Student: What catches my eye on this target is a tryptophan at the binding site, a broad aromatic surface that a binder could cover. The target is a lysozyme from Oppiidae, a family of mites, and the binder is a nanobody. Here are the two chains, with residues counted straight along each one.

Target lysozyme: MGAKIITLIALALMNMSICTGRSINGAGLELLKVSEGFVADFYHDQIGLKTIGYGHACKWQGCDGIHPPISKAEGTKILMKDLVQFEKCVERLVPAGLNDNQFSACVDFAFNMGCGAFGGSDILKQLRANNRVGAADAFLKYDEAGGRRIEGLTVRRRKDRELFLA

Starting nanobody: QVQLQESGGGSVQAGGSLKLSCAASGRISSLFAMGWFRQAPGQDREFVATIFDDGDTDYADSVKGRFTISRDNAKNTGYLQMNSLKPEDTAVYYCAAAEPGYRFSNGPLPYWGQGTQVTVSS

Computed backbone of the complex, before any changes:
Amino acid sequence: MGAKIITLIALALMNMSICTGRSINGAGLELLKVSEGFVADFYHDQIGLKTIGYGHACKWQGCDGIHPPISKAEGTKILMKDLVQFEKCVERLVPAGLNDNQFSACVDFAFNMGCGAFGGSDILKQLRANNRVGAADAFLKYDEAGGRRIEGLTVRRRKDRELFLA
Amino acid sequence: QVQLQESGGGSVQAGGSLKLSCAASGRISSLFAMGWFRQAPGQDREFVATIFDDGDTDYADSVKGRFTISRDNAKNTGYLQMNSLKPEDTAVYYCAAAEPGYRFSNGPLPYWGQGTQVTVSS
């Protein structure tokens, strides 16, 4: 009798643990929301990608069950779901040694630039070398597209660095 | 650096057809997406169609059933077949494209062509 009860409790606790992970903090979420902007209705972005909310792309994330106009609160719920894969990406690549601000800055970077870009970045290289200041400064390198400096990326990378050092 | 060059614009009568091309050149081996946008004088640029590297497409409601987007991935070239043209299709048509690694906001900006004029007379 006691062994069966313990086994069921352990399975329930394991399932709950599988559903939880490290999340971006409030400062990181606000940085991301400001940088992405909010749109209450479906629109097509600069390449024709159907989008809504805080940069939610229908092609990869699906839009079934989204009924515009959406509120900022609904947009935030959608964004938190979209962030999970990038939170897991940063956690997998840097499993220890990040405070919540550092973790959140890395999540914003991975969300904006991709998990592959984070994985190959000088940011990650400096983190693994235990060079905190070098990692913070490395964010600033990632403000170009197509060989050109992009003002929006420059501003966002500076905000990432500021968060990382806070 | 990627450069986009549109071609195939011109003048046609209502009900006619045109095929636009957008060729991408430069240091890129492939594109994630190619899209067409248009802008009539005094209006905002509007979405027309896009095609992704997996072959998925999307169209503005105003052109569905009349326009067909396609691409040749080996040549990094996109095409917009425009049938049953109407005077309201008159605009400068711009090609846009993005490299692999594009994110839907505040990431690398897409490349834009210089535009090609399409004029549809009644």

Tutor: That tryptophan is the target's W60. In the starting model, the binder's F32 in CDR1 and F104 in CDR3 both pack against it. Beside it is the target's K59, which forms salt bridges with the binder's D54 and D56 in CDR2. Keep in mind that nothing here was measured: the structures are models, and whether a mutation helps or hurts is a computed judgement, taken from how a structure prediction model scored the interface.

Student: Then let me start with F32V in CDR1, T50S in CDR2 and F104Y in CDR3, all in one mutant. How does it do?

Tutor: It underperforms the starting design in silico, so the start remains the working design. F32 packed on the target's I47 and W60, while V32 holds no steady contact. S50 still hydrogen-bonds to the target's backbone, but at G48 instead of I47. Y104 leaves L49, G55, A57 and W60 for F86 and F111. Losing the aromatic ring at 32 may contribute, but three mutations came together, so none can be singled out.

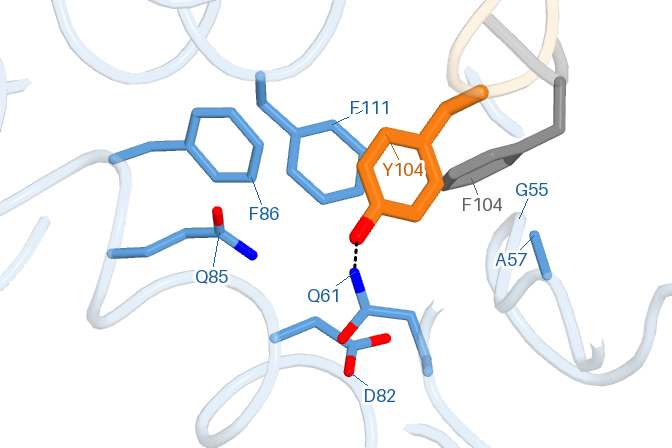
F104Y on the binder, with the old side chain in gray, the new one in orange, and target residues including G55, A57, F86 and F111 in blue. Throughout, dashed lines are the polar contacts of just the one model drawn; the text counts only contacts that most of the models share.

Student: What about F32A, with E99S and G107M in CDR3?

Tutor: This mutant is a poorer predicted binder, and the working design stays put. A32 loses the contacts with I47 and W60, much as V32 did. Residue 99 grazes the target's G146 either way. M107 does gain packing on the target's M113, yet that doesn't rescue the mutant. Alanine is probably too small to replace the phenylalanine's contacts, though the blame can't be divided among the three.

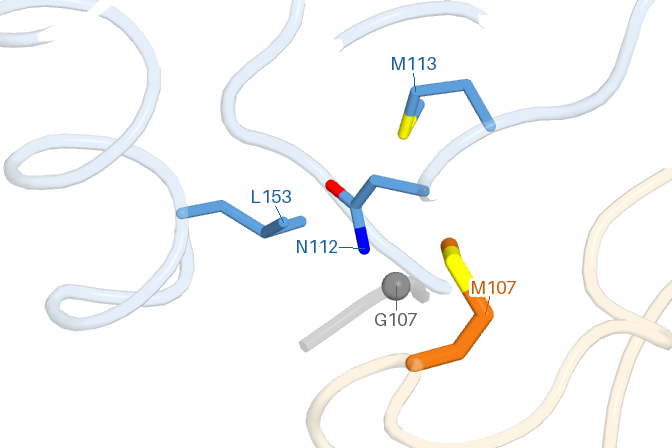
G107M on the binder, beside the target's N112, M113 and L153.

Student: Next, D58E in CDR2 with P108A and L109E in CDR3?

Tutor: This one comes out ahead in the prediction and becomes the working design. E58 keeps the hydrogen bond to the target's H44 and now packs on it too. A108 moves from A145 to I150, and E109 gives up L109's packing on I150 for a backbone hydrogen bond to R148. An acid near R148 makes sense on charge, but the three mutations share the credit.

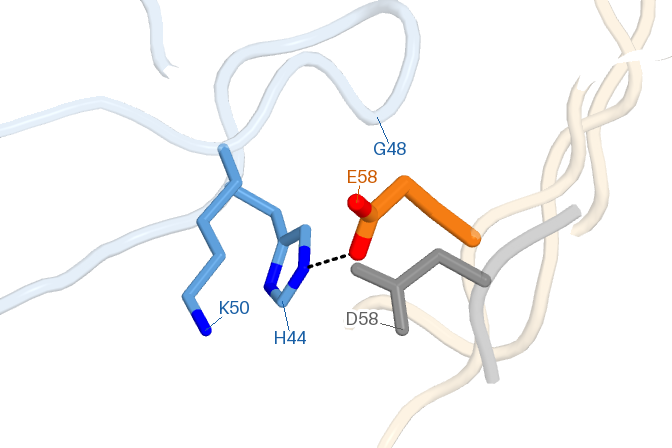
D58E on the binder, near the target's H44, G48 and K50.

Student: Does the acid at 109 need its length? Try E109D alone.

Tutor: It ranks worse than the working design, which is kept. The charge is unchanged and so is the listed contact, a hydrogen bond from the binder's backbone to R148. The contacts therefore don't explain the drop; aspartate's shorter reach is a possible reason, no more.

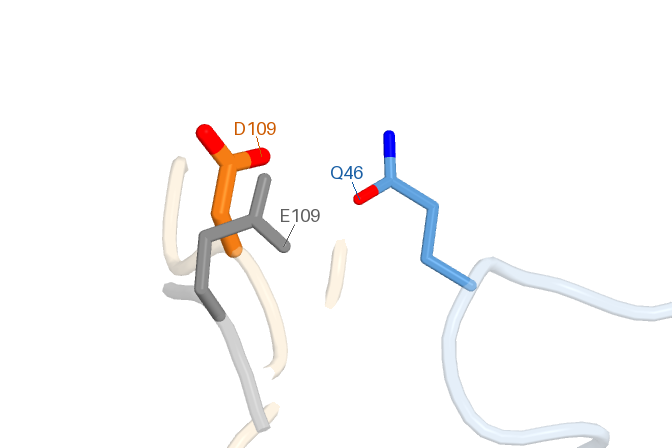
E109D on the binder, with the target's Q46.

Student: Now I28V in CDR1, with Y102R and S105G in CDR3?

Tutor: The mutant outperforms the working design in silico and replaces it. The whole pose shifts. Y102 had packed on the target's A145 and G146; R102 packs on W60, hydrogen-bonds to Q85 and pairs backbone to backbone with G114. G105 gives up S105's hydrogen bond to E36, and residue 28 has no steady contact before or after. Arginine's long, charged side chain plausibly suits an aromatic surface with polar groups nearby, but this mutant doesn't isolate it.

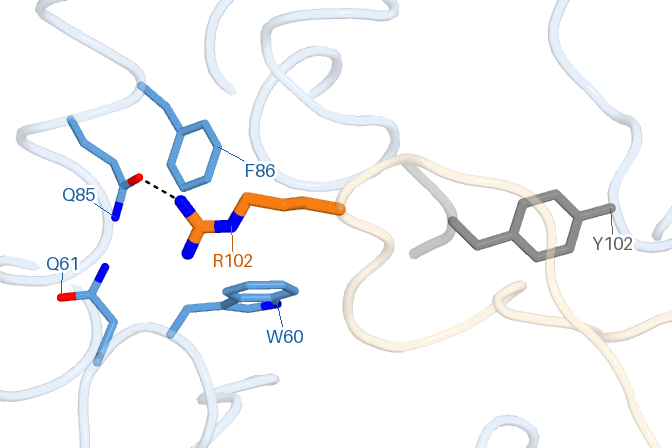
Y102R on the binder, with the old binder laid onto the new pose, near the target's W60, Q61, Q85 and F86.

Student: F104 now sits among the target's A57, W60, F86 and F111. What if it is cut down to valine, F104V, with nothing else changed?

Tutor: That is expected to help, and F104V joins the working design. V104 keeps its packing on F111 and its backbone hydrogen bonds to N112, but drops A57, W60 and F86. Elsewhere, the binder's R102 adds packing on F86, and N106 gains a hydrogen bond to the backbone of G152. Perhaps a smaller nonpolar side chain leaves its neighbors better placed.

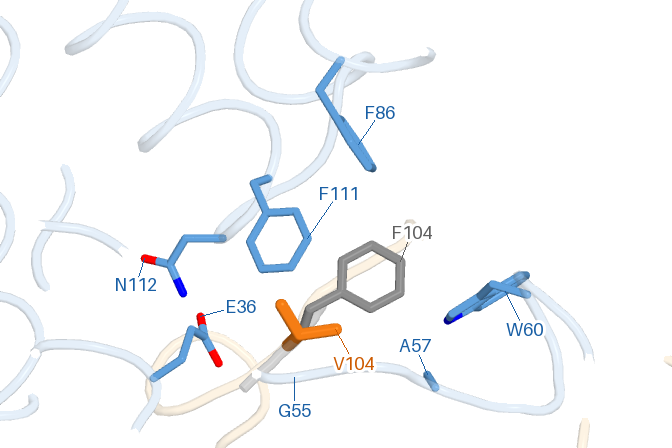
F104V on the binder, surrounded by target residues including A57, W60, F86, F111 and N112.

Student: And A108D in CDR3, also alone?

Tutor: It is a poorer predicted binder than the working design, so A108 stays. A108 packs on the target's Q46 and I47; D108 replaces that with a backbone hydrogen bond to Q46. N106 also loses its contacts with G152 and L153. A charged side chain is likely a poor match for nonpolar I47.

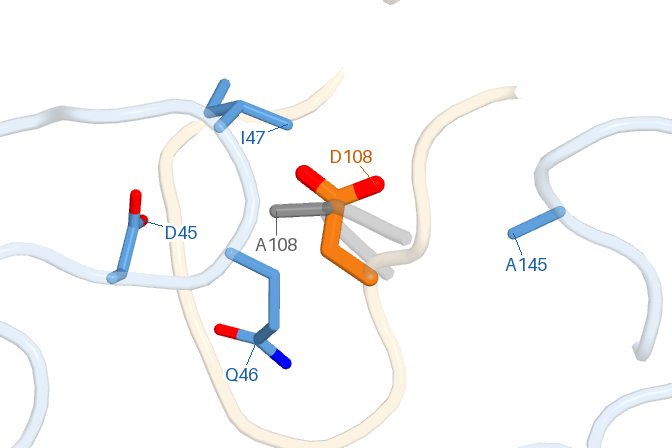
A108D on the binder, near the target's D45, Q46, I47 and A145.

Student: How about more aromatic surface: F52W and Y59F in CDR2, with R103F in CDR3?

Tutor: The prediction puts this mutant far behind, and the working design is unchanged. W52 keeps F52's packing on L49 and K59 and adds G48, while residue 59 only grazes H44 either way. F103 trades M113 for A145. Meanwhile, the backbone pairings of R102 with G114 and V104 with N112 vanish. That loss may matter more than the added ring surface, but the trio can't be untangled.

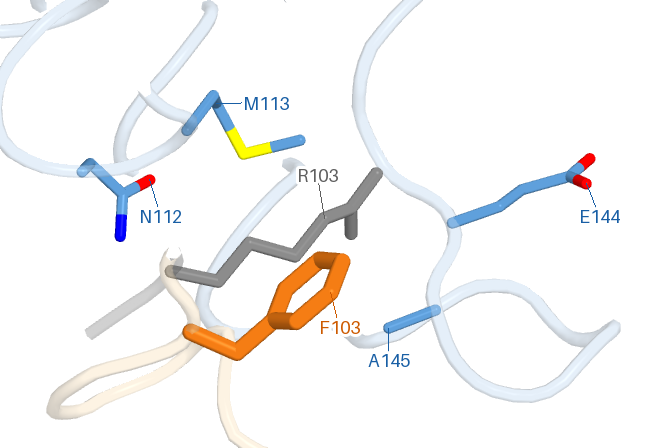
R103F on the binder, near the target's N112, M113, E144 and A145.

Student: Then F32Y, R102P and Y111W, from CDR1 and CDR3?

Tutor: Together they are expected to hurt, so the working design carries on. Y32 still packs on I47 and W60 but loses K59, and W111 keeps Y111's place on G146 and G147. The larger change is at 102: R102 packs on W60 and F86 and hydrogen-bonds to the backbone of F111, whereas P102 packs on M113, A145 and L153. Proline has neither arginine's charge nor its reach, which could account for part of the drop.

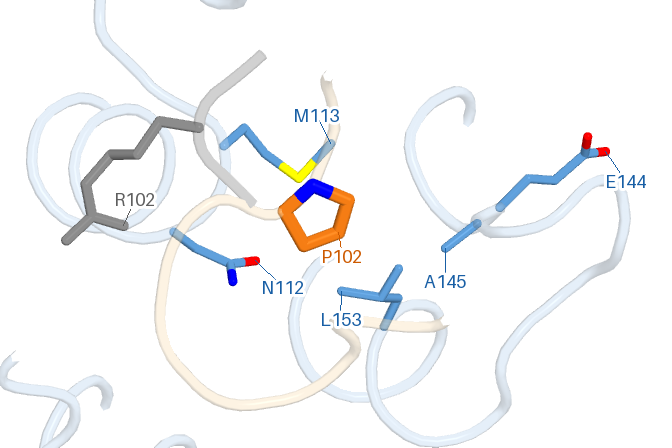
R102P on the binder, with the old binder laid onto the new pose, near the target's M113, A145 and L153.

Student: Let me ask about A33W in CDR1 with G101Y and E109S in CDR3.

Tutor: It ranks far worse, and the working design holds. W33 packs more firmly on I47, and Y101 makes only slight contact with W60 and M113. In the current pose, E109 forms a salt bridge with the target's R148 and packs on Q46 and I150; S109 keeps only a hydrogen bond to R148 and the backbone pairing with G146. Serine has no charge to offer the arginine, a likely cost, though the two bulky additions may share the blame.

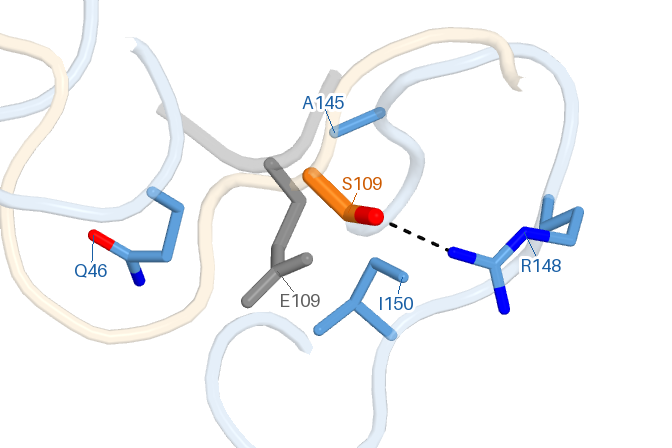
E109S on the binder, near the target's Q46, A145, R148 and I150.

Student: What of D54N in CDR2, with G107S and A108L in CDR3?

Tutor: This mutant falls far behind in the prediction and is set aside. The model doesn't settle on a trustworthy pose, so there are no new contacts to read. What is at stake is D54's salt bridge with K59, which neutral asparagine cannot form, and A108's packing on Q46 and I47. Which mutation does the damage is unknown.

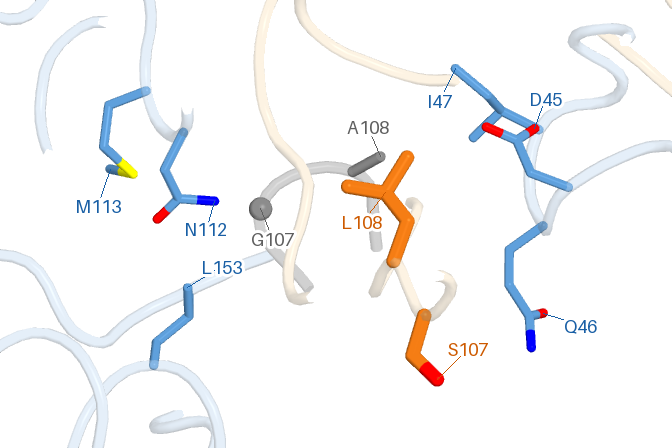
A108L and G107S on the binder, near target residues including Q46, I47, M113 and L153.

Student: And F32L, E58R and P110Y, spread over all three CDRs?

Tutor: Again a much poorer predicted binder, with no reliable pose, and the working design stands. Before the change, F32 packs on I47, K59 and W60, E58 hydrogen-bonds to H44, and P110 packs on Q46 and I47. E58R reverses a charge, but without a dependable model I wouldn't pin the result on it.

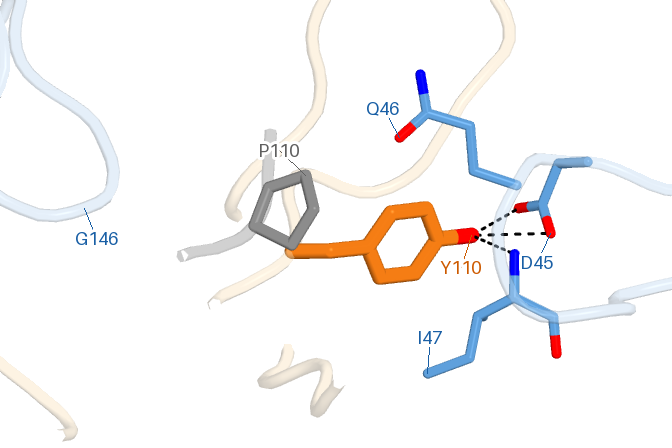
P110Y on the binder, near the target's D45, Q46, I47 and G146.

Student: Try T50Y in CDR2 with R102L and N106Y in CDR3.

Tutor: It underperforms by a wide margin in silico, so nothing is carried forward. Y50 hydrogen-bonds to the backbone of Q46 instead of I47 and gains some packing. L102 swaps the contacts with W60, F86, F111 and G114 for packing on M113. Y106 loses N106's hydrogen bonds to N112 and the backbone of G152. The lost polar contacts are a reasonable suspect, but they span two mutated positions.

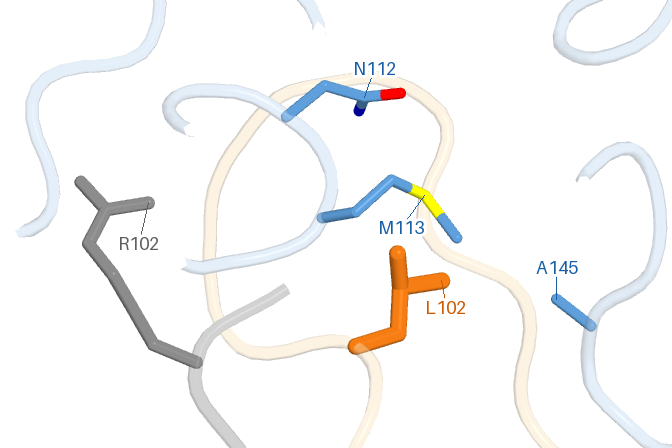
R102L on the binder, with the old binder laid onto the new pose, near the target's N112, M113 and A145.

Student: Can we separate them? Take R102L by itself.

Tutor: On its own it still ranks far worse than the working design, which keeps R102. L102 only skims I47, M113 and A145, and V104 loses its backbone pairing with N112. So losing this arginine is enough for a large predicted drop, probably because leucine is uncharged and cannot make the side chain's hydrogen bond to F111's backbone.

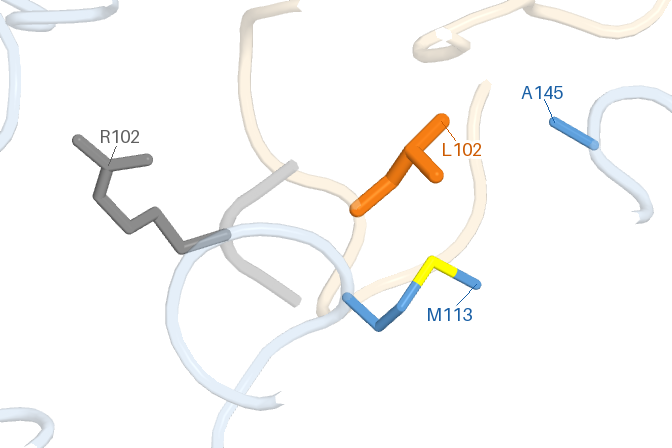
R102L as a single mutation on the binder, with the old binder laid onto the new pose, near the target's M113 and A145.

Student: And E58N in CDR2 with V104S and G105S in CDR3?

Tutor: That mutant comes out behind in the prediction, and the working design is kept. N58 still packs on H44 but hydrogen-bonds to the backbone of G48 instead. S104 loses F111 and N112, and S105 loses G105's backbone hydrogen bond to Q46. Polar serine is probably a weaker partner for F111 than valine, though the three mutations can't be separated.

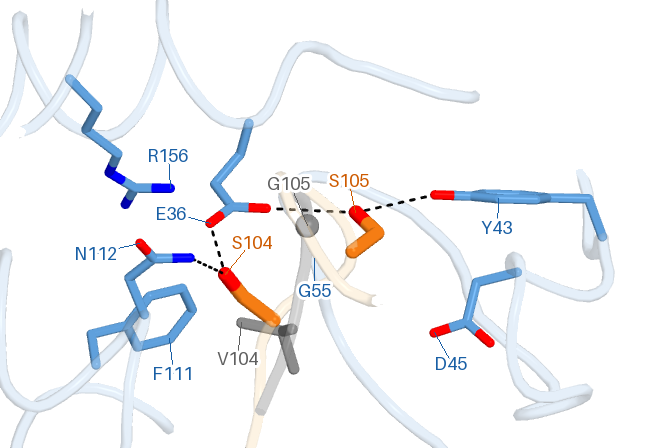
V104S and G105S on the binder, near target residues including E36, G55, F111 and N112.

Student: So which design finishes in front?

Tutor: The one that took up F104V. It also carries I28V, D58E, Y102R, S105G, P108A and L109E, and it ranks far better than the start, with a confidently modelled interface. Whether it binds in reality is unknown.

Final nanobody: QVQLQESGGGSVQAGGSLKLSCAASGRVSSLFAMGWFRQAPGQDREFVATIFDDGDTEYADSVKGRFTISRDNAKNTGYLQMNSLKPEDTAVYYCAAAEPGRRVGNGAEPYWGQGTQVTVSS

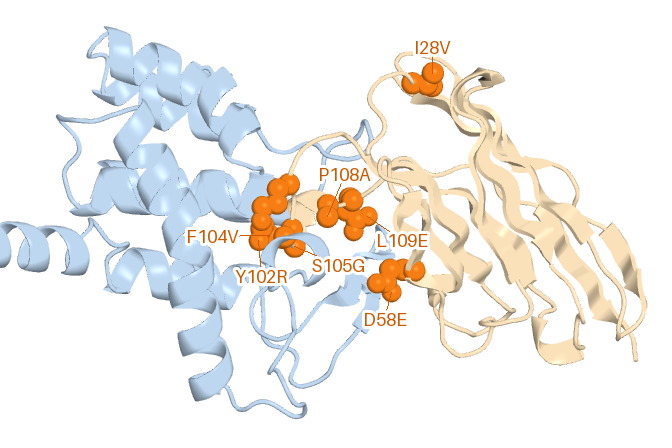
The whole final complex, with the target in pale blue, the binder in pale orange, and the side chains that differ from the start as orange spheres.

Student: What, then, does this target want from a binder?

Tutor: The predictions favor a CDR3 that does most of the work. At 102, they favor a long, positively charged arginine reaching W60, F86 and the backbone of F111; leucine alone costs a great deal. At 104, a compact nonpolar valine against F111 beats phenylalanine, and serine appeared only in a losing group. At 108, small alanine suits Q46 and I47; aspartate hurts by itself, and leucine fell within a failed group. At 109, glutamate fits beside R148, and even aspartate ranks worse.

The evidence is softer elsewhere, because those mutations came in groups. Phenylalanine at 32 packs on I47, K59 and W60, and no group that replaced it did better. Glutamate at 58 suits H44, D54 offers K59 an opposite charge, and T50 and N106 supply hydrogen bonds that no replacement group improved on. What to avoid, as far as the predictions go, is trading R102's charge for a nonpolar side chain, putting a charge at 108, or shortening the acid at 109. Adding aromatic bulk is no safe bet either: every group that tried it lost ground.